User: The target is a DUF6894 domain-containing protein from Methylobacteriaceae.

Target sequence: MPRYYFDIDDSISIHDEQGQDFSDSAAAQAEAFRRAAVYGGDPANLEKSGVIVVTVRDGPDSVVVRVRLICQVDDRKPGAGANSGVQGSMPHVA

Starting nanobody, numbered sequentially along the chain: QVQLQESGGGLVQAGGSLRLSCAASGSISSDAYVGWYRQAPGKQREFVAISLGTSRGYAGSVKGRFTISRDNAKNTVYLQMNSLEPEDTAVYYCNVRDGRDRYWGQGTQVTVSA

Folding the sequences together gives this model.
Amino acid sequence: MPRYYFDIDDSISIHDEQGQDFSDSAAAQAEAFRRAAVYGGDPANLEKSGVIVVTVRDGPDSVVVRVRLICQVDDRKPGAGANSGVQGSMPHVA
Amino acid sequence: QVQLQESGGGLVQAGGSLRLSCAASGSISSDAYVGWYRQAPGKQREFVAISLGTSRGYAGSVKGRFTISRDNAKNTVYLQMNSLEPEDTAVYYCNVRDGRDRYWGQGTQVTVSA
């Protein structure tokens, strides 16, 4: 079975030098989803850049697929000097 | 349900080494998220090291000096800390996530004297 490697990147780089065997790239992609979900389930990791990238490799420099988990906070801040909840603009929603 | 117990902290001189242990009371999946965090007095808790499946990551300030590992047969996670500096003084916490379940230990104090 081919061996795949799972790097996780946000504000830090988490490198996989050991790897794990899977039947094909689709199976490796499913594992990448699982690792993204586990890593992103820690609130501290969501509060960094809001983007977690799991890169699946089948060799030292051979990328098979990237999985991006995106967390975006739609934050409604009061306008400057206002005592109301009205805002002049709104952040984009992901 | 899993409970975590950190041990191995203590007082050490700069340049010294310590190995922290985090023993789990129950079985942890071999591909569970395991991390070490630390909190120095007056500072926010910060990331130190993570093991997720076969992936290993470290904060820049400890990379090359600290090594996370685990012994699945003993349900234990380790943090080997070498070349310790006074700035490494903190309470160290282990964290395990296994599926939806999250577990934290109570922490172990590491003090590095100049």

Expert: All structures and outcomes here are computed, so rankings reflect predicted interfaces rather than measured affinities.

User: What happens with D31P, Y33P, S55A and G57A?

Expert: In CDR1, Asp31 forms a salt bridge with target Arg34, while Tyr33 rests against target Val38 and Tyr39 and hydrogen-bonds to Asn45. In CDR2, Ser55 hydrogen-bonds to target Arg35 and the Phe6 backbone, and Gly57 grazes target Ser13 and Ile14. The variant ranks lower and cannot be placed reliably. Lost polar groups or a proline-stiffened loop could be responsible.

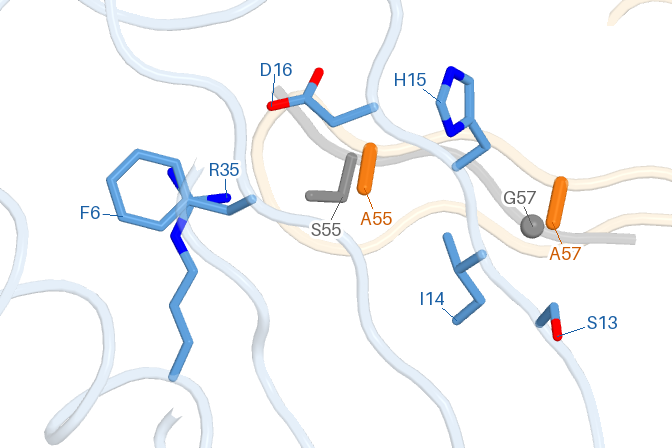
S55A and G57A near target Phe6, Ile14 and Arg35, with old side chains gray, new ones orange and target residues blue. In every panel, a dashed line is a polar contact in that particular model; the description keeps to bonds found in a majority of the models.

User: And T54I, S55G, G57D and R102G?

Expert: Besides Ser55 and Gly57, these replace CDR2's Thr54, which hydrogen-bonds to target Asp16 and Arg35, and CDR3's Arg102, which pairs with target Asp42. Predicted affinity decreases, and the binding mode is uncertain. Stripping hydroxyls and a positive charge plausibly leaves those target residues without partners.

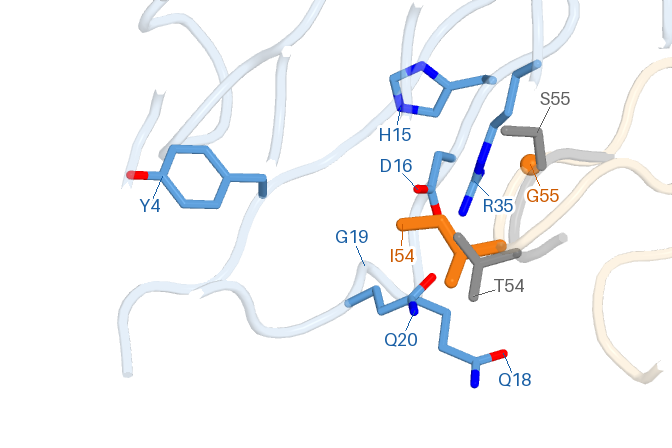
T54I and S55G overlaid on the earlier pose, near target Asp16 and Arg35.

User: How about D31T, Y33R, G53E and T54D?

Expert: Asp31, Tyr33 and Thr54 go, along with CDR2's Gly53, which skims target Arg35. This ranks lower, with no dependable placement. Asp54 might repel target Asp16, though no change is isolated.

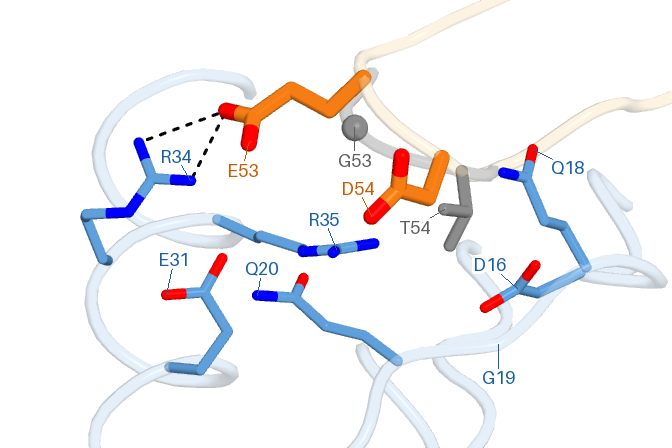
T54D and G53E near target Asp16, Glu31 and Arg35.

User: Next is Y33R, T54S, R56T and G57S.

Expert: Alongside Tyr33, Thr54 and Gly57, this alters CDR2's Arg56, which hydrogen-bonds backbone to backbone with His15 in a target strand. The design ranks lower and its pose is unresolved. One possible cost is putting a charge beside hydrophobic target Val38.

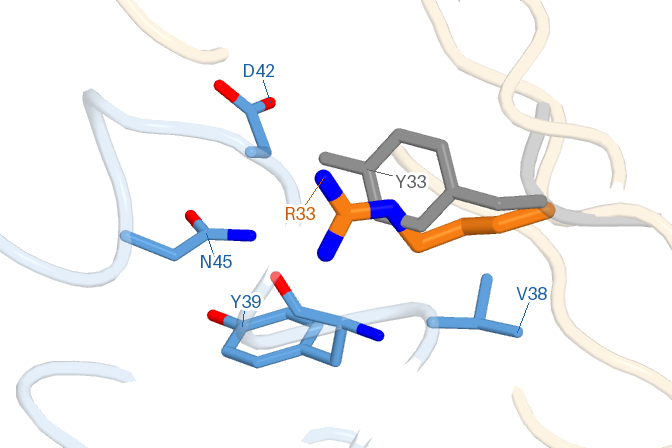
Y33R overlaid on the earlier pose, near target Val38, Tyr39 and Asn45.

User: What about L52F, G53A, S55A and R97D?

Expert: Beyond Gly53 and Ser55, CDR2's Leu52 nestles against target Ile8, Arg35 and Val38, and CDR3's Arg97 hydrogen-bonds to the backbone of target Val38 and Gly41. Predicted affinity falls, without a trustworthy complex. Aspartate cannot donate arginine's hydrogen bonds and may repel target Asp42, but the other changes could also contribute.

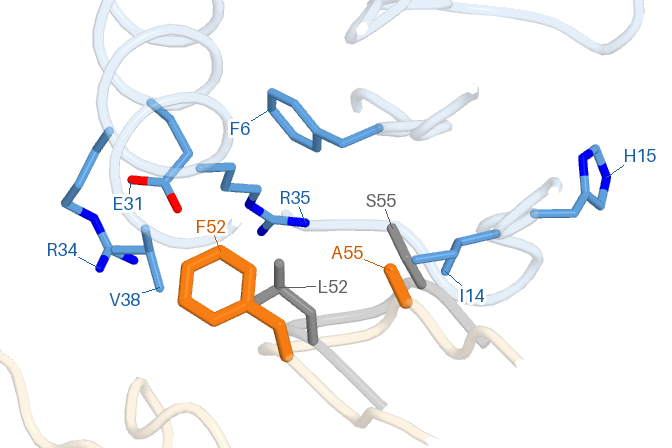
L52F and S55A near target Phe6, Arg35 and Val38.

User: And L52D alone?

Expert: It replaces the leucine lying against target Ile8, Arg35 and Val38. The variant ranks lower, with no clear pose, and the starting design remains the template. Burying a carboxylate in this largely hydrophobic patch probably costs more than nearby Arg35 can repay.

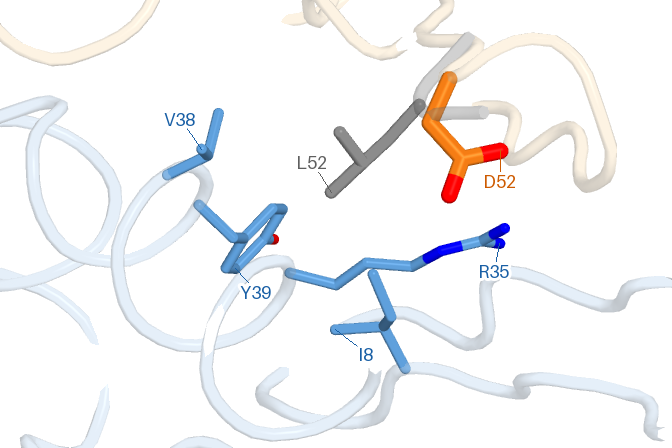
L52D overlaid on the earlier pose, near target Ile8, Arg35 and Val38.

User: What does I50M do?

Expert: Ile50, in CDR2, touches target Ile14 and Tyr39. Predicted affinity increases greatly, and this becomes the template. Met50 has the same partners, so the contacts alone don't explain the gain; its flexible, unbranched chain may fit between them more comfortably.

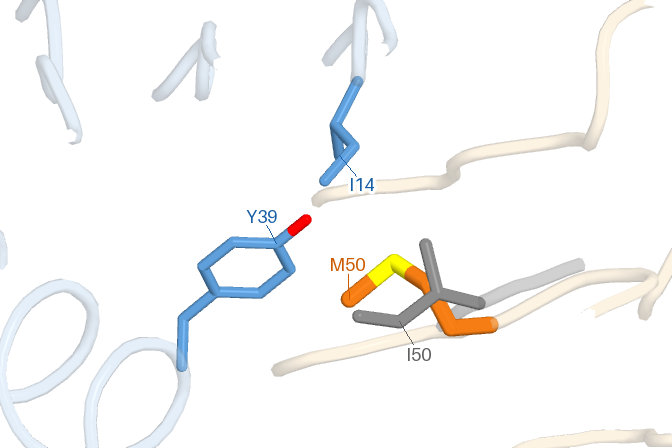
I50M beside target Ile14 and Tyr39.

User: On that template, what about D31S, Y33F, L52A and G53S?

Expert: Here Asp31 pairs with target Arg34 but also lies near the like-charged Glu31. Tyr33 only brushes target Val38, Gly53 skims Arg35, and Leu52 contacts both, with a backbone hydrogen bond to Arg35. The variant ranks far lower and has no reliable placement. Removing the salt bridge while shrinking the leucine may leave too little grip on the target helix.

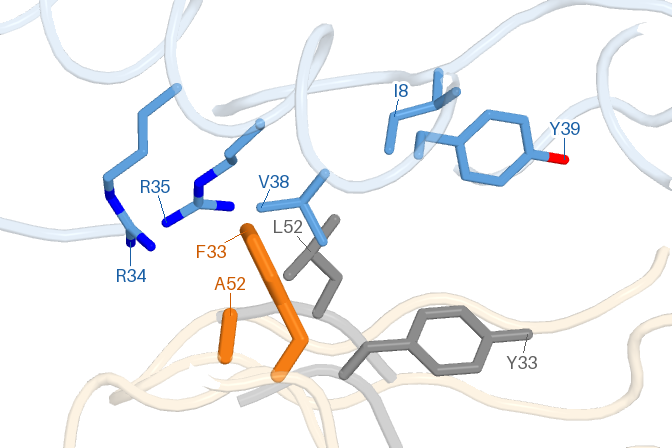
L52A and Y33F near target Ile8, Val38 and Tyr39.

User: And L52F by itself?

Expert: Leu52 sits against target Arg35 and Val38. With phenylalanine there, predicted affinity drops sharply and the pose becomes uncertain. The rigid ring may be hard to seat with this template's neighbouring residues.

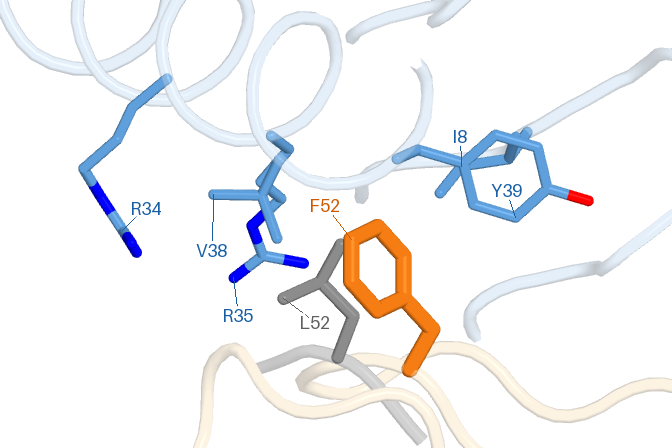
L52F near target Ile8, Arg35, Val38 and Tyr39.

User: How does R56T fare?

Expert: Arg56 makes the backbone link to target His15. The step ranks far lower. The nanobody shifts, leaving Thr56 just grazing target Asp16 and Gln18. The His15 link disappears, as do Asp31's salt bridge to target Arg34 and Leu52's hydrogen bond to target Arg35. The side chain seems to influence how this backbone lines up.

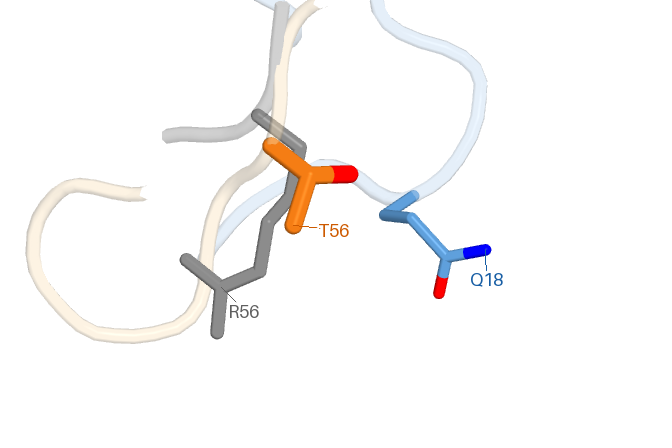
R56T near target Gln18, with the old binder overlaid on the new pose.

User: What about R56N?

Expert: The same arginine, paired with target His15, becomes asparagine. Predicted affinity decreases steeply, and no pose is convincing. Both short polar replacements fare badly, suggesting that arginine's length or charge matters, although its backbone contact doesn't explain why.

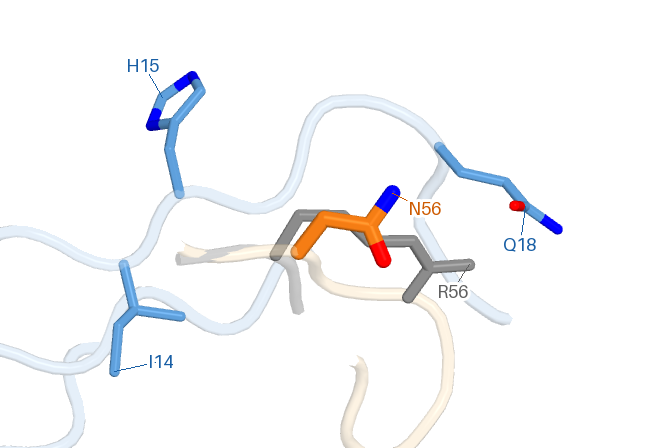
R56N overlaid on the earlier pose, near target Ile14, His15 and Gln18.

User: What happens with Y33I, L52F, G53L and R97K?

Expert: Tyr33 brushes target Val38, Leu52 lies against Arg35 and Val38, Gly53 skims Arg35, and Arg97 touches target Gly41 and hydrogen-bonds to the Val38 backbone. The combination ranks far higher and becomes the template.

Phe52 now spans target Ile8, Arg35, Val38 and Tyr39. Ile33 meets target Tyr39, Leu53 leans on Arg35, and Lys97 forms a salt bridge with Asp42. Ser55 also gains contact with target Ile14. Met50 loses touch with target Tyr39, and Asp31 keeps only its salt bridge to Arg34.

Since L52F alone ranks far lower, its effect depends on its companions. Perhaps the smaller Ile33 makes room for the ring, but no single change can take the credit.

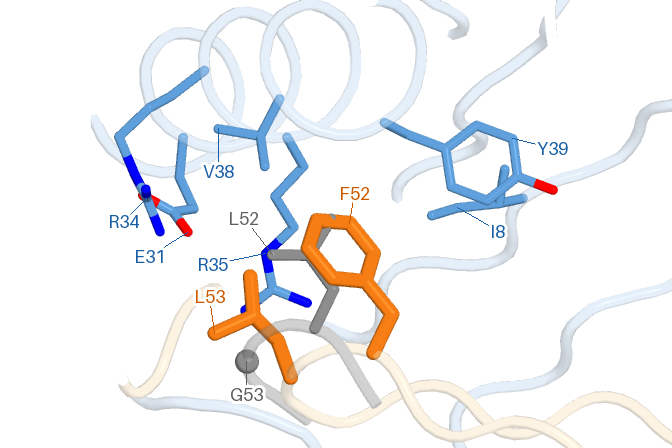
L52F and G53L near target Ile8, Arg35, Val38 and Tyr39.

User: From there, what about M50Y, L53A, R56K and R102I?

Expert: Met50 touches target Ile14, Leu53 leans on Arg35, Arg56 pairs with the His15 backbone, and Arg102 bridges to Asp42. Predicted affinity falls a long way, with no credible pose. Crowding by tyrosine, a lost hydrophobic contact and a lost salt bridge are all possible causes.

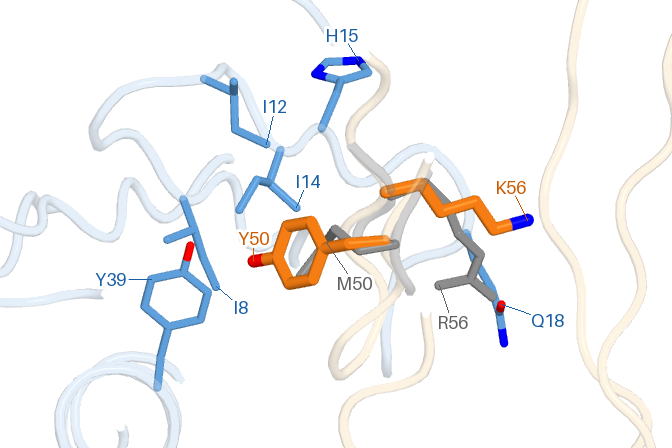
M50Y and R56K overlaid on the earlier pose, near target Ile14, His15 and Tyr39.

User: And G57R?

Expert: Gly57 lightly touches target Ser13 and Ile14. The variant ranks lower. Arg57 lies against target Ile12 and Ile14, and Arg56 gains a hydrogen bond to target Gln18. However, framework Phe47 loses target Ile12, and Phe52 loses target Arg35. The added side chain appears to displace contacts worth more than its own.

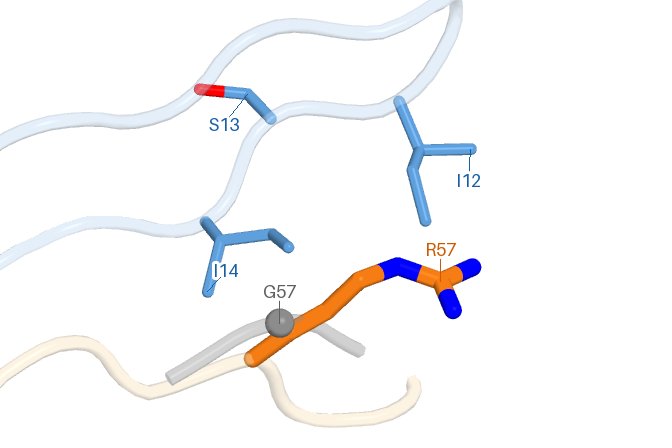
G57R beside target Ile12, Ser13 and Ile14.

User: How about D31Q, S55K, G57E and R102L?

Expert: Asp31 and Arg102 pair with target Arg34 and Asp42, respectively. Ser55 hydrogen-bonds to the target's Phe6 backbone and touches Ile14, which Gly57 grazes. This ranks much lower and cannot be positioned with confidence. It removes those salt bridges and puts bulky charges against the target strands, and either could hurt.

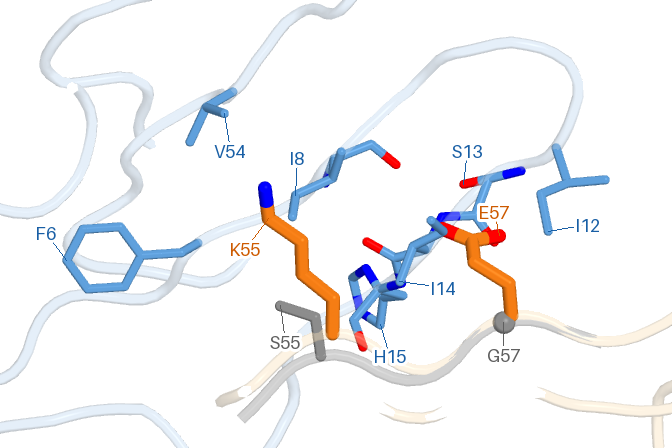
S55K and G57E overlaid on the earlier pose, near target Phe6, Ser13 and Ile14.

User: What does F52Y do?

Expert: Phe52 sits among target Ile8, Arg35, Val38 and Tyr39. Adding a hydroxyl greatly decreases predicted affinity. Tyr52 keeps those neighbours and hydrogen-bonds to the Arg35 backbone, while Lys97 gains further contact with target Asp42. The contacts don't account for the drop, though burying a polar group here may be costly.

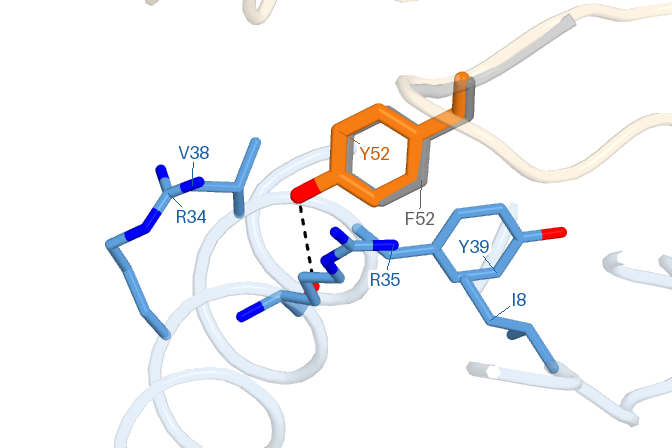
F52Y among target Ile8, Arg35, Val38 and Tyr39.

User: And R102K?

Expert: Arg102 forms a salt bridge with target Asp42. Predicted affinity is essentially unchanged, and the template keeps arginine. Lys102 makes the same bridge, suggesting that either positive side chain serves.

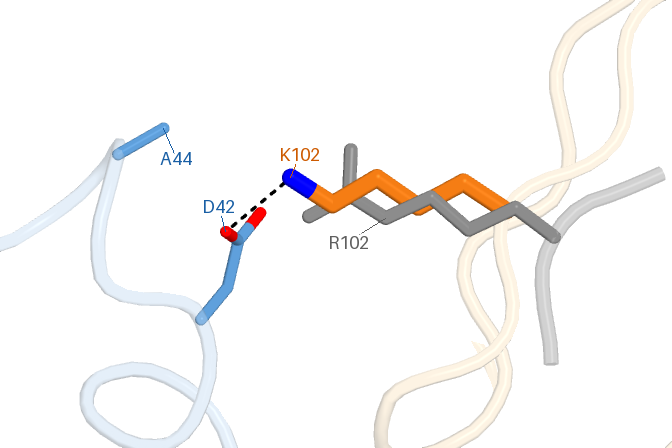
R102K near target Asp42 and Ala44.

User: What about I33F, M50I, L53F and R100S?

Expert: Ile33, Met50 and Leu53 touch target Tyr39, Ile14 and Arg35, respectively, while CDR3's Arg100 has no consistent partner. The design ranks lower. The replacements keep those contacts, Ser100 stays unengaged, and Phe53 also reaches target Arg34, but Phe52 loses target Arg35. The extra rings may crowd the helix, and undoing I50M may also cost something.

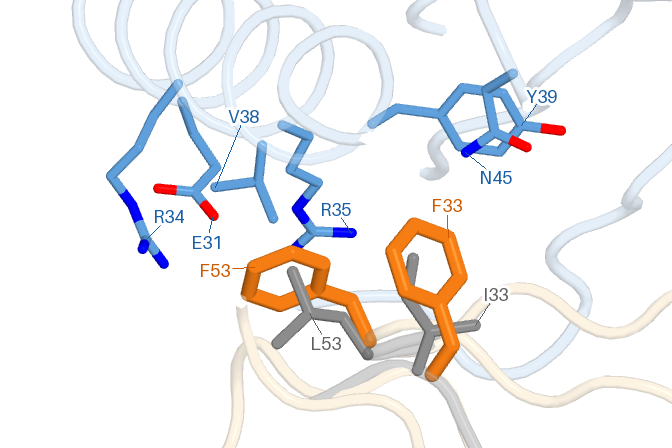
L53F and I33F near target Arg34, Arg35 and Tyr39.

User: And F52V, T54N, S55V and G57W?

Expert: Phe52 covers the patch around target Val38, Thr54 hydrogen-bonds to target Asp16 and Arg35, Ser55 bonds to the target's Phe6 backbone, and Gly57 grazes target Ser13 and Ile14. Predicted affinity decreases markedly, leaving the pose undetermined. Valine may underfill the patch, while the other changes could disrupt the loop's hydrogen bonds and close fit.

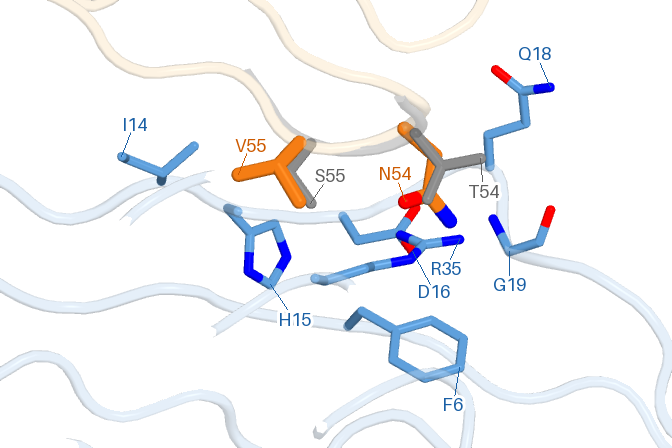
S55V and T54N overlaid on the earlier pose, near target Phe6, Asp16 and Arg35.

User: Which design is best overall?

Expert: The template carrying I50M plus Y33I, L52F, G53L and R97K ranks far higher than the start, and its interface is predicted with confidence.

Its sequence is: QVQLQESGGGLVQAGGSLRLSCAASGSISSDAIVGWYRQAPGKQREFVAMSFLTSRGYAGSVKGRFTISRDNAKNTVYLQMNSLEPEDTAVYYCNVKDGRDRYWGQGTQVTVSA

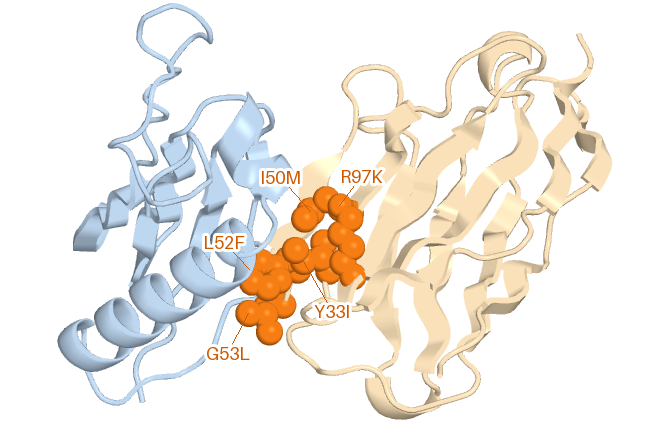
The final complex, with the target pale blue, the nanobody pale orange and side chains differing from the start as orange spheres.

User: What does this target want from a binder?

Expert: The predictions favor a hydrophobic core centred on CDR2. Binder Met50 meets target Ile14, and Phe52 covers target Ile8, Arg35, Val38 and Tyr39, supported by Ile33, Leu53 and framework Phe47. Methionine at 50 helps by itself, whereas phenylalanine at 52 is favored only in the combination with Ile33, Leu53 and Lys97.

Around that core, the best model keeps small hydroxyl side chains at binder positions 54 and 55, facing target Asp16, Arg35 and the Phe6 backbone, and arginine at 56, whose backbone pairs with target His15. Complementary charges flank it: binder Asp31 for target Arg34, and lysine at 97 with arginine or lysine at 102 for target Asp42. The cases for positions 31, 54, 55 and 97 rest on contacts and combined changes only.

The predictions disfavor aspartate or tyrosine at binder position 52, short polar residues at 56, and a large side chain such as arginine in place of Gly57, even when the change adds contacts.